Engineer: The target is bacterial gluconokinase, the enzyme that phosphorylates gluconate, and the binder is a 63-residue minibinder.

Target sequence: MATPSDTKTDGADMIYILMGVSGSGKTTVGQLLAQRLGCGFHDADAFHSDANKAKMHAGVPLTDEDRWPWLAAMRAAIDAARAEGRTHVFTCSALRQAYRDRLTPPDGGVTFVFMKGDASLIGTRLSARTEHFFNPDLLQSQFDTLEEPSDALVLDIRQSPEALVATILQATVPQGAGAAR

Starting binder: MSEAERLAKLRAIVKKNIDELADDPLFRAFAKRLQRKYLKAETIADLEEIVYDIMKGQRDVFQ

The two are predicted to dock like this:
């Protein structure tokens, strides 16, 4: 059995979590990134319990007791991917530092990618969509909650999804072994 | 059950849920807007729209 250090990337860039407010492009960029890396993709919604899904569908607020198991389930998926030496892309709004801390293993090994744009840009983009339910109160609440990360790769969402993915790859994938840029 | 009884029950449920959201800093601004929308709600459809808004808000925050 080959060891991870002999045949794998440097480990620090194996797990990506794209974060940011709704309408920042997390899903589009995350799916494209996963495609380019040839790896799996999940959004954080995949990790809610059936009980949480039922509460949200009924318009019942989740409590802190509901939220921590949700983050723990996503963290377990992160740990499993790392133990297997798998690259994986997740999306999670991850608006608070406390949420990001719960997703981060003690030895690191997760790269947060912050999809940054201001409220007017994102609001304009969301209001222009014909089939998207846009609620400015929802966007405002997310920005009021957002604690901008200090240790993430920060991306300017004015750039195209392709340019954003190129930036992520440039910053996180080793360029050795004869790669010409 | 009459439409009036259904309306009253749904109104109480929605009010309780908005109040719980308002106590959470993650949703405080959103809940204030829902409270204003709630005060203007007159029909079951109006209240069901607020239920949908709460669902979407939580999914956006916890996605």
């Amino acid at each position: 059995m080959a060891t991870p250090s002999d045949t794998k990337t440097d480990g620090a860039d194996m797990i990506y979590i794209l974060m940011g407010v709704s309408g920042s492009g997390k899903t589009t960029v995350g799916q494209l990134l996963a495609q380019r890396l040839g790896c799996g993709f999940h959004d954080a919604d995949a990790f809610h319990s059936d009980a949480n899904k039922a509460k949200m569908h009924a318009g019942v607020p989740l409590t802190d007791e509901d939220r921590w198991p949700w983050l723990a389930a996503m963290r377990a998926a992160i740990d499993a991917a790392r133990a297997e030496g798998r690259t994986h892309v997740f999306t999670c709004s991850a608006l608070r530092q406390a949420y990001r801390d719960r997703l981060t293993p003690p030895d690191g090994g997760v790269t947060f990618v912050f999809m940054k744009g201001d409220a007017s840009l994102i609001g304009t983009r969301l209001s222009a969509r014909t089939e998207h339910f846009f609620n400015p109160d929802l966007l405002q609440s997310q920005f009021d909650t957002l604690e901008e990360p200090s240790d993430a790769l920060v991306l300017d969402i004015r750039q195209s999804p392709e340019a954003l993915v190129a930036t992520i790859l440039q910053a996180t994938v080793p360029q050795g072994a004869g790669a010409a840029r | 059950m009459s439409e009036a009884e259904r309306l009253a029950k749904l109104r109480a449920i929605v009010k309780k849920n908005i109040d719980e959201l308002a106590d959470d800093p993650l949703f405080r601004a959103f809940a204030k807007r829902l409270q204003r929308k709630y005060l203007k709600a007159e029909t079951i459809a109006d209240l069901e729209e607020i239920v949908y808004d709460i669902m979407k808000g939580q999914r956006d925050v916890f996605q």

Where does the binder sit?

Analyst: On a site made mostly of helices and loops, including the target's Met56 to Trp70 and Phe133 to Thr145 stretches. Every structure and binding verdict here comes from computation, with no experimental measurement behind it.

Engineer: Trial 1 changes the binder's alanine 29 to valine. In helix 2, that alanine rests against the target's Gln140 and Ser141. What happens?

Analyst: Predicted binding is essentially unchanged, so the starting design remains the current lead. Valine only grazes the target's Ser141 and Asp144, and its extra bulk seems to add nothing.

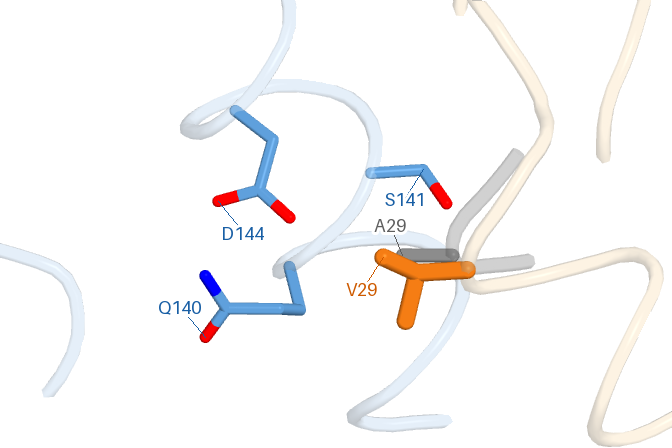
Alanine 29 to valine near the target's Gln140, Ser141 and Asp144, with the old side chain gray, the new one orange and target residues blue. The close-ups each come from a single predicted structure, whose polar contacts are dashed; the text counts only contacts that most of the models share.

Engineer: Trial 2 pairs methionine 55 to tyrosine with aspartate 60 to alanine, in helix 3. The methionine contacts the target's Met56 and His57, and the aspartate its Leu138.

Analyst: Predicted binding is improved, and both mutations enter the current lead. Tyrosine keeps the same partners, while the alanine's backbone hydrogen-bonds to the target's Ser22. A ring may cover those partners better, or removing a charge beside a leucine may help; the effects cannot be separated.

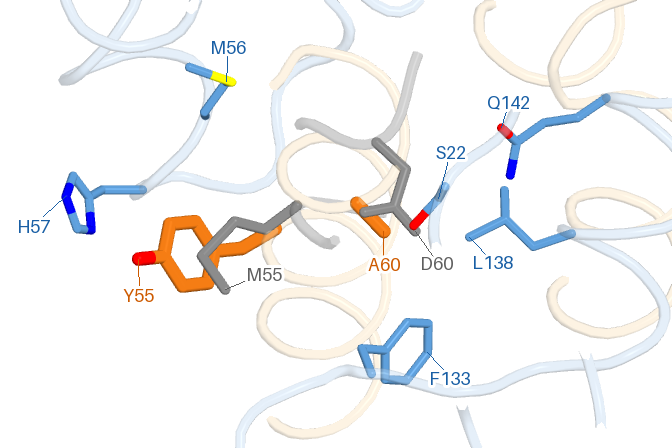
Methionine 55 to tyrosine and aspartate 60 to alanine, with the target's Ser22, Met56, His57 and Leu138.

Engineer: Trial 3 makes arginine 28 to threonine and phenylalanine 62 to aspartate. The helix 2 arginine brushes the target's Ser141; the phenylalanine, in the binder's tail, lies against the target's Arg67 and Trp70.

Analyst: This is expected to be a weaker binder. Threonine still brushes the serine. Aspartate keeps both neighbors, forming a salt bridge to the target's Arg67 and a backbone hydrogen bond to its His48, while binder Ala60 loses its hydrogen bond. Charge pairing may compensate poorly for lost hydrophobic surface beside the tryptophan.

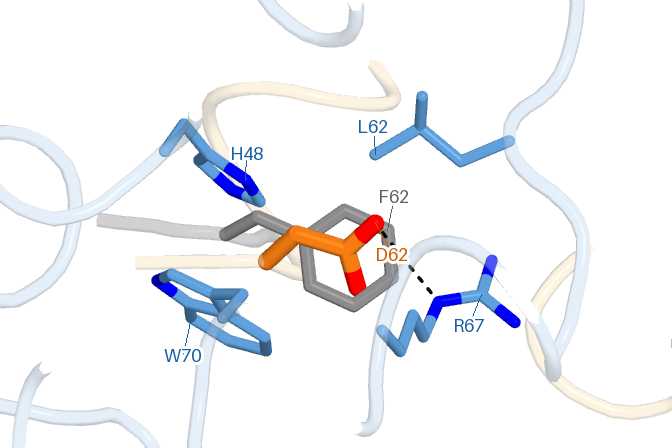
Phenylalanine 62 to aspartate among the target's His48, Leu62, Arg67 and Trp70.

Engineer: What about trial 4, glutamate 20 to arginine in helix 1, plus arginine 28 to asparagine? The old residues just reach the target's Pro61 and Ser141, respectively.

Analyst: It is about level by the score, and the current lead stays. The new arginine hydrogen-bonds to that proline's backbone but approaches the target's Lys55, so repulsion may cancel the gain. The asparagine remains marginal.

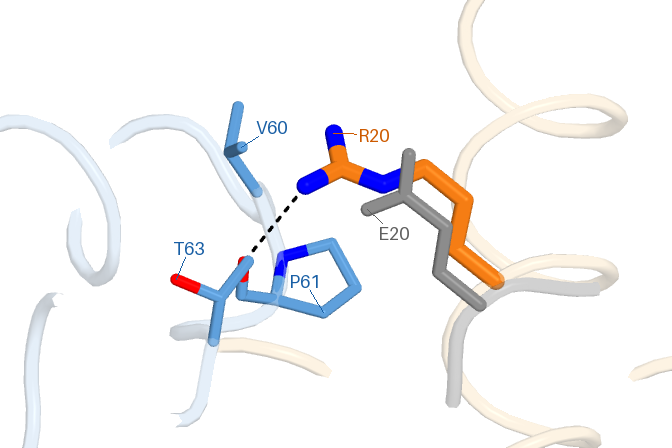
Glutamate 20 to arginine beside the target's Val60, Pro61 and Thr63.

Engineer: Trial 5 combines asparagine 17 to methionine with alanine 29 to asparagine. From helix 1, Asn17 hydrogen-bonds to the target's Gly59 backbone and touches its Val60 and Pro61. In the current lead, Ala29 meets the target's Asp137 and makes a backbone hydrogen bond to its Ser141.

Analyst: Predicted binding is far weaker, with no reliable placement of the binder. Methionine cannot supply asparagine's side-chain hydrogen bond, and a larger residue 29 might fit awkwardly, though valine is tolerated there.

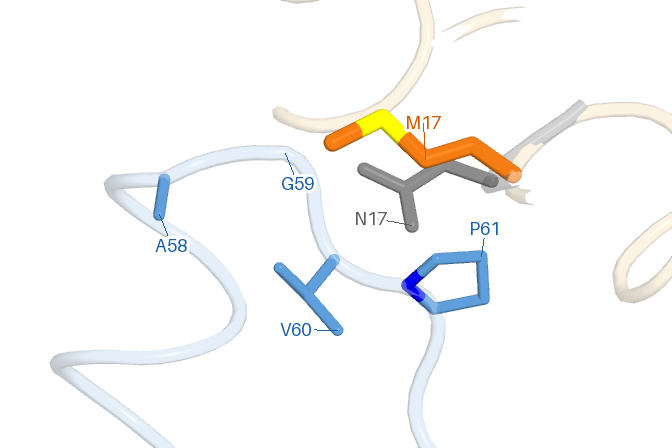
Asparagine 17 to methionine near the target's Gly59, Val60 and Pro61.

Engineer: Trial 6 is leucine 26 to arginine alone. The leucine, in the loop after helix 1, leans on the target's Thr145.

Analyst: The mutation is predicted to diminish binding sharply, leaving no trustworthy pose. This spot probably suits a compact hydrophobic group much better than a long, charged one.

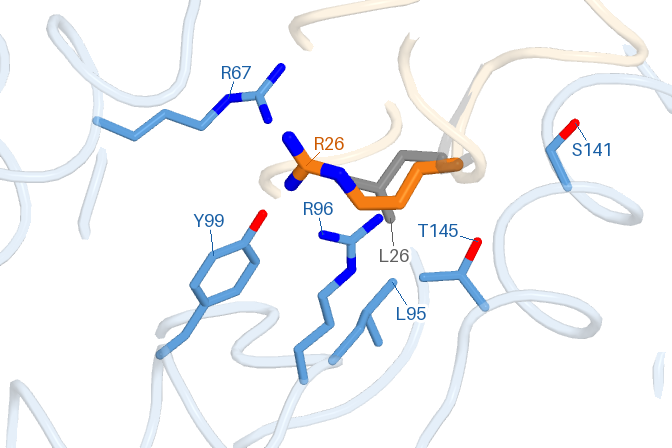
Leucine 26 to arginine, overlaid on the earlier design's pose, with the target's Arg67, Arg96, Tyr99 and Thr145.

Engineer: Trial 7 makes tyrosine 55 to serine and glutamine 58 to phenylalanine, in helix 3. The tyrosine covers the target's Met56 and His57. The glutamine touches the target's Met56 and Pro61 and hydrogen-bonds to its backbone at Val60 and Leu62.

Analyst: The pair is far inferior by the score, and its position on the target is uncertain. Serine offers little packing surface and phenylalanine cannot reproduce glutamine's hydrogen bonds, so either could be responsible.

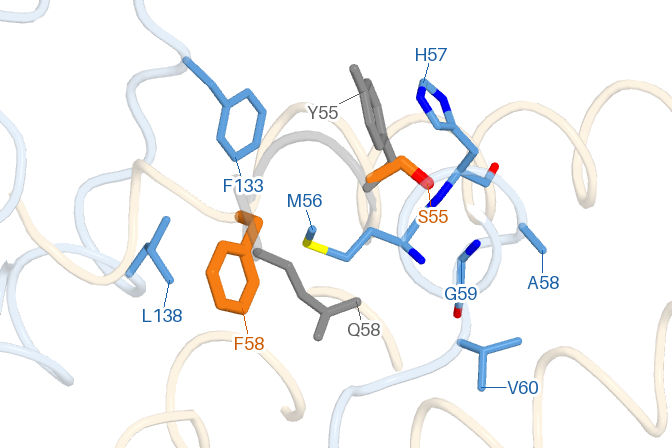
Tyrosine 55 to serine and glutamine 58 to phenylalanine, overlaid on the earlier pose, with the target's Met56, His57 and Val60.

Engineer: Trial 8 has asparagine 17 to valine and alanine 29 to leucine, replacing the residues bonded to the target's Gly59 and Ser141.

Analyst: Predicted binding is greatly reduced, and no dependable complex emerges. Losing the asparagine's hydrogen bond is again a plausible cause, but position 29 also grows again.

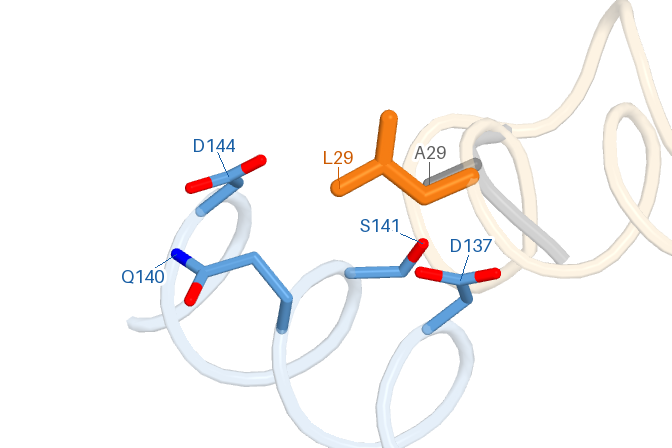
Alanine 29 to leucine with the target's Asp137, Gln140 and Ser141.

Engineer: Trial 9 couples asparagine 17 to methionine, beside the target's Gly59, with glutamine 63 to serine. That terminal glutamine bonds backbone to backbone with the target's Ser93.

Analyst: A much weaker binder is expected, without a credible pose. Serine can in principle keep a backbone bond, so suspicion falls on replacing binder Asn17, as in trials 5 and 8, although none isolates it.

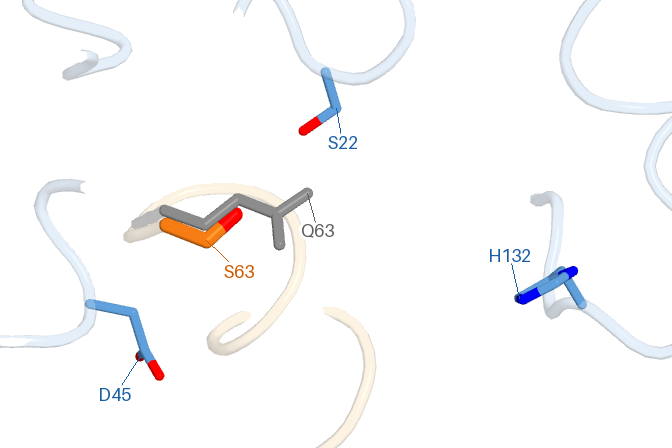
Glutamine 63 to serine near the target's Ser22, Asp45 and His132.

Engineer: Trial 10 changes valine 51 to phenylalanine and alanine 60 to serine, in helix 3. The valine contacts the target's Ala58, and the alanine's backbone bonds to its Ser22.

Analyst: Predicted binding is much weaker, and the contacts cannot be read with confidence. The ring may be too bulky, or the hydroxyl poorly accommodated.

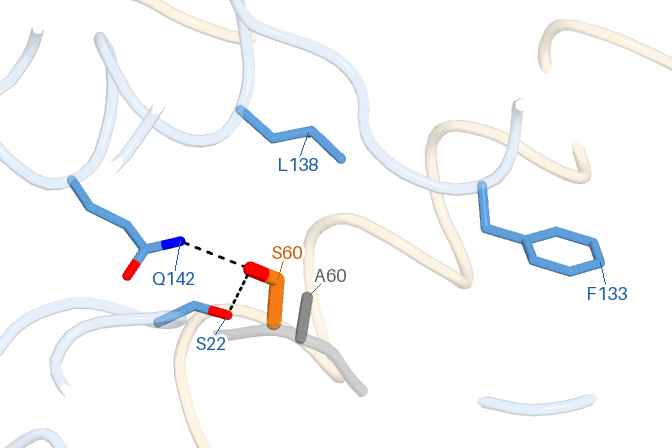
Alanine 60 to serine among the target's Ser22, Phe133, Leu138 and Gln142.

Engineer: And trial 11, arginine 28 to leucine, where the arginine skims the target's Ser141?

Analyst: Predicted binding is about the same, so the current lead holds. Leucine makes the same glancing contact, suggesting this side chain contributes little. That also points toward the tail mutation as the problem in trial 3.

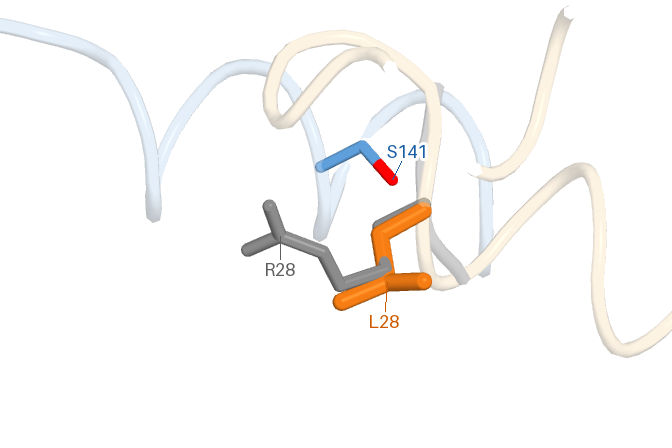
Arginine 28 to leucine beside the target's Ser141.

Engineer: Trial 12 makes phenylalanine 27 to isoleucine and glutamine 58 to arginine. The loop phenylalanine sits against the target's Leu138; the glutamine bonds to the target's Val60 and Leu62 backbone.

Analyst: Together they are predicted to diminish binding greatly, and the binder finds no convincing position. Arginine may miss glutamine's hydrogen-bond geometry, and isoleucine may not fill the ring's space.

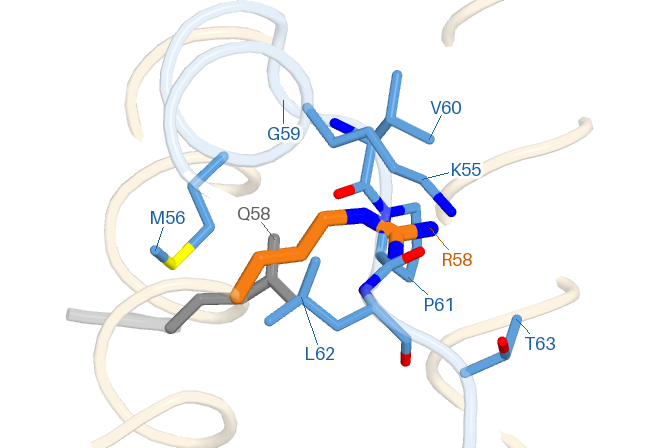
Glutamine 58 to arginine, overlaid on the earlier pose, with the target's Lys55, Met56, Val60 and Leu62.

Engineer: Trial 13 is arginine 33 to tyrosine in helix 2. The arginine forms a salt bridge with the target's Asp137.

Analyst: This is expected to be a stronger binder and becomes the current lead. Tyrosine lies against the target's Asn135 and Asp137, while binder Arg36 takes over the salt bridge. Binder Ala29 gains contact with the target's Gln140, although binder Ala60 loses its hydrogen bond. The likely benefit is added packing with charge pairing preserved.

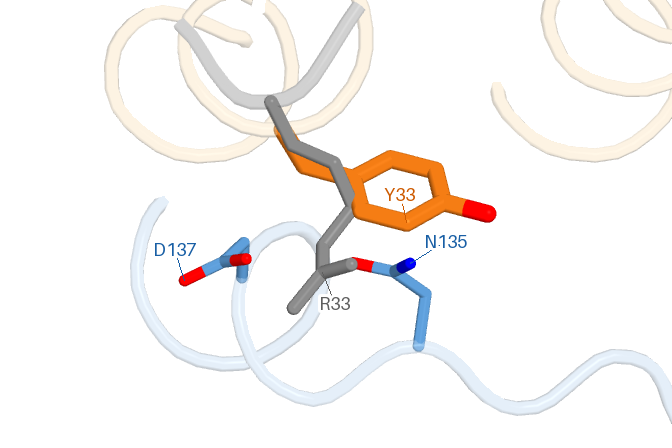
Arginine 33 to tyrosine with the target's Asn135 and Asp137.

Engineer: Trial 14 pairs phenylalanine 27 to asparagine with tyrosine 33 to phenylalanine. The first residue touches the target's Leu138, the second its Asn135 and Asp137.

Analyst: By the score, it is far inferior. The ring at 33 keeps its partners, but asparagine leaves the leucine and hardly reaches the target's Ser141. Some contacts appear elsewhere, while others vanish, including hydrogen bonds from binder Pro25 and Gln58 to the target's Thr145 and Val60. Lost hydrophobic packing at 27 seems the likelier cause.

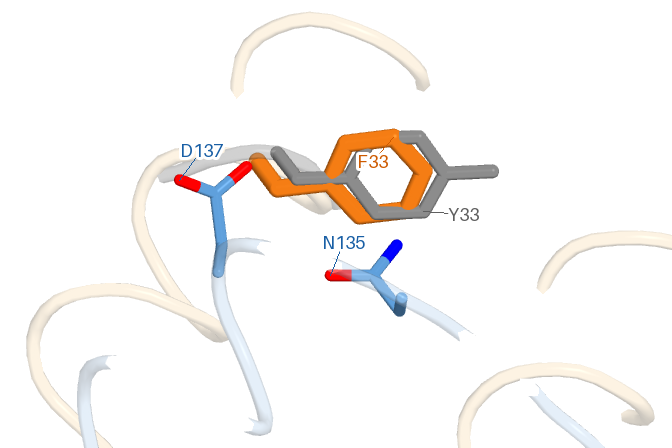
Tyrosine 33 to phenylalanine with the target's Asn135 and Asp137.

Engineer: Trial 15 combines alanine 29 to asparagine with isoleucine 54 to tyrosine. The alanine meets the target's Asp137, Gln140 and Ser141; the helix 3 isoleucine rests on the target's Gly59.

Analyst: Predicted binding is sharply reduced, with no reliable arrangement to inspect. Both side chains grow, so crowding at either position is possible.

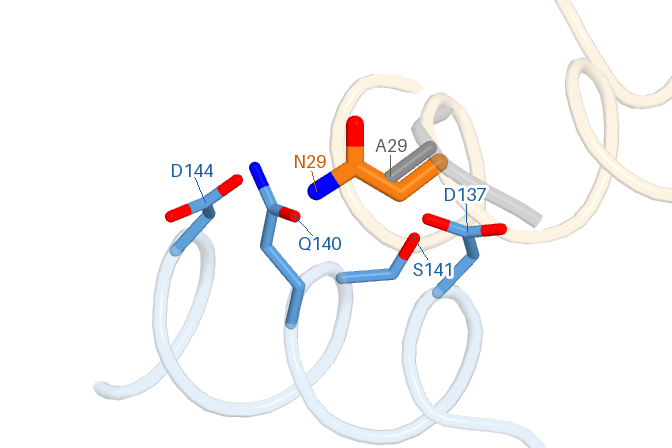
Alanine 29 to asparagine, overlaid on the earlier pose, with the target's Asp137, Gln140 and Ser141.

Engineer: Trial 16 makes phenylalanine 62 to leucine and glutamine 63 to serine. The phenylalanine now contacts the target's Leu62, Arg67 and Trp70, with a backbone bond to its His48. The glutamine's backbone bonds to the target's Ser93.

Analyst: Predicted binding is stronger, and the current lead takes both mutations. All those contacts persist, and serine adds one with the target's Asp45. Smaller residues may seat the tail better while keeping position 62 hydrophobic, but neither earns the credit alone.

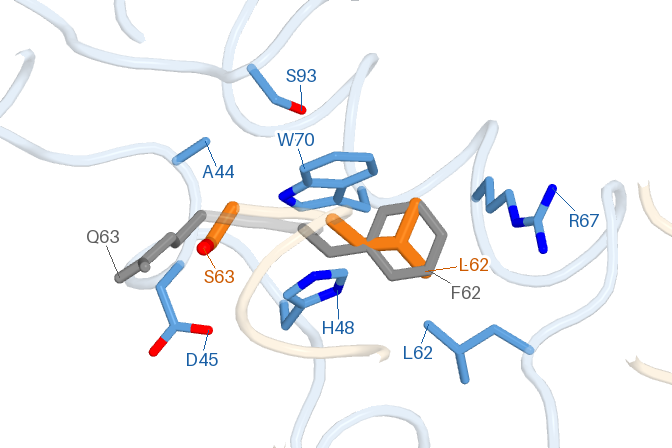
Phenylalanine 62 to leucine and glutamine 63 to serine, with the target's Asp45, His48, Arg67, Trp70 and Ser93.

Engineer: Trial 17 has phenylalanine 27 to methionine and alanine 60 to isoleucine. The phenylalanine presses on the target's Leu138, while the alanine only grazes its Ser22 and Leu138.

Analyst: Predicted binding is reduced, so neither is kept. Isoleucine reaches the target's Phe133 and Leu138, but methionine scarcely engages that leucine. Binder Ala29 and Val51 also lose the target's Asp137 and Ala58, respectively. These losses may outweigh the new packing.

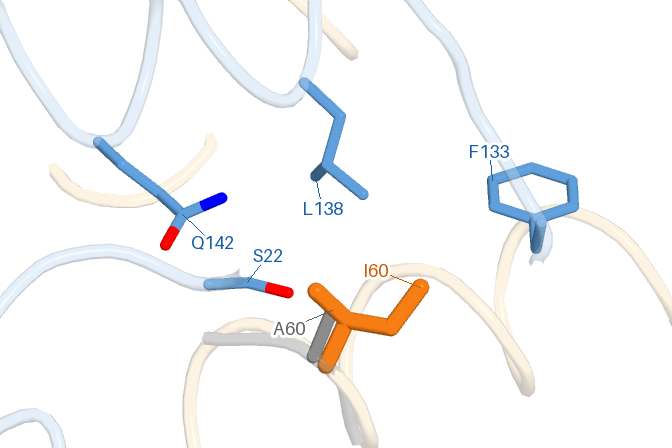
Alanine 60 to isoleucine among the target's Ser22, Phe133, Leu138 and Gln142.

Engineer: Which design ranks highest overall?

Analyst: The one from trial 16, whose predicted binding is far stronger than the start's, with a confidently modelled interface. It carries forward Tyr33, Tyr55, Ala60, Leu62 and Ser63.

Its sequence: MSEAERLAKLRAIVKKNIDELADDPLFRAFAKYLQRKYLKAETIADLEEIVYDIYKGQRAVLS

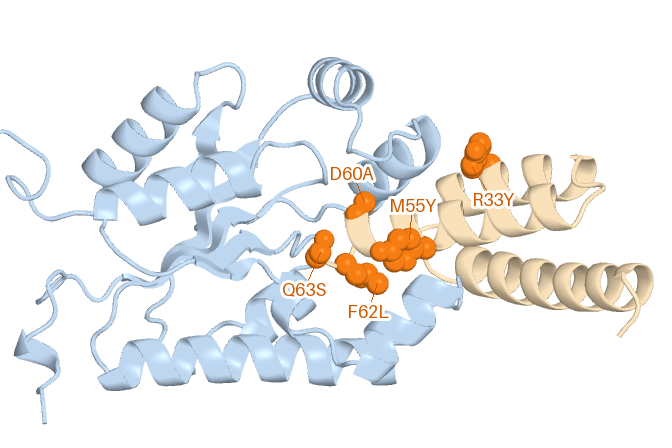
The whole final complex, with the target pale blue, the binder pale orange and side chains that differ from the start as orange spheres.

Engineer: What does this target want from a binder?

Analyst: The predictions favor amide side chains at binder positions 17 and 58, hydrogen-bonding to the target's Gly59 to Leu62 backbone. They favor hydrophobic residues in the loop and tail: binder Leu26 against the target's Tyr99 and Thr145, Phe27 against its Leu138, and binder Leu62 against its Trp70. Tyrosine suits position 33, and Tyr55 with Ala60 does well as a pair, as does Leu62 with Ser63. Binder Asp24, Arg36 and Arg59 supply modelled salt bridges to the target's Arg67, Asp137 and Asp45, though no trial varies them.

Binder positions 20 and 28 look tolerant. The predictions discourage arginine at 26 and, less certainly because the evidence comes from paired mutations, aspartate at 62, large rings at 51 or 54, residues bigger than valine at 29, and replacing Asn17, Phe27 or Gln58.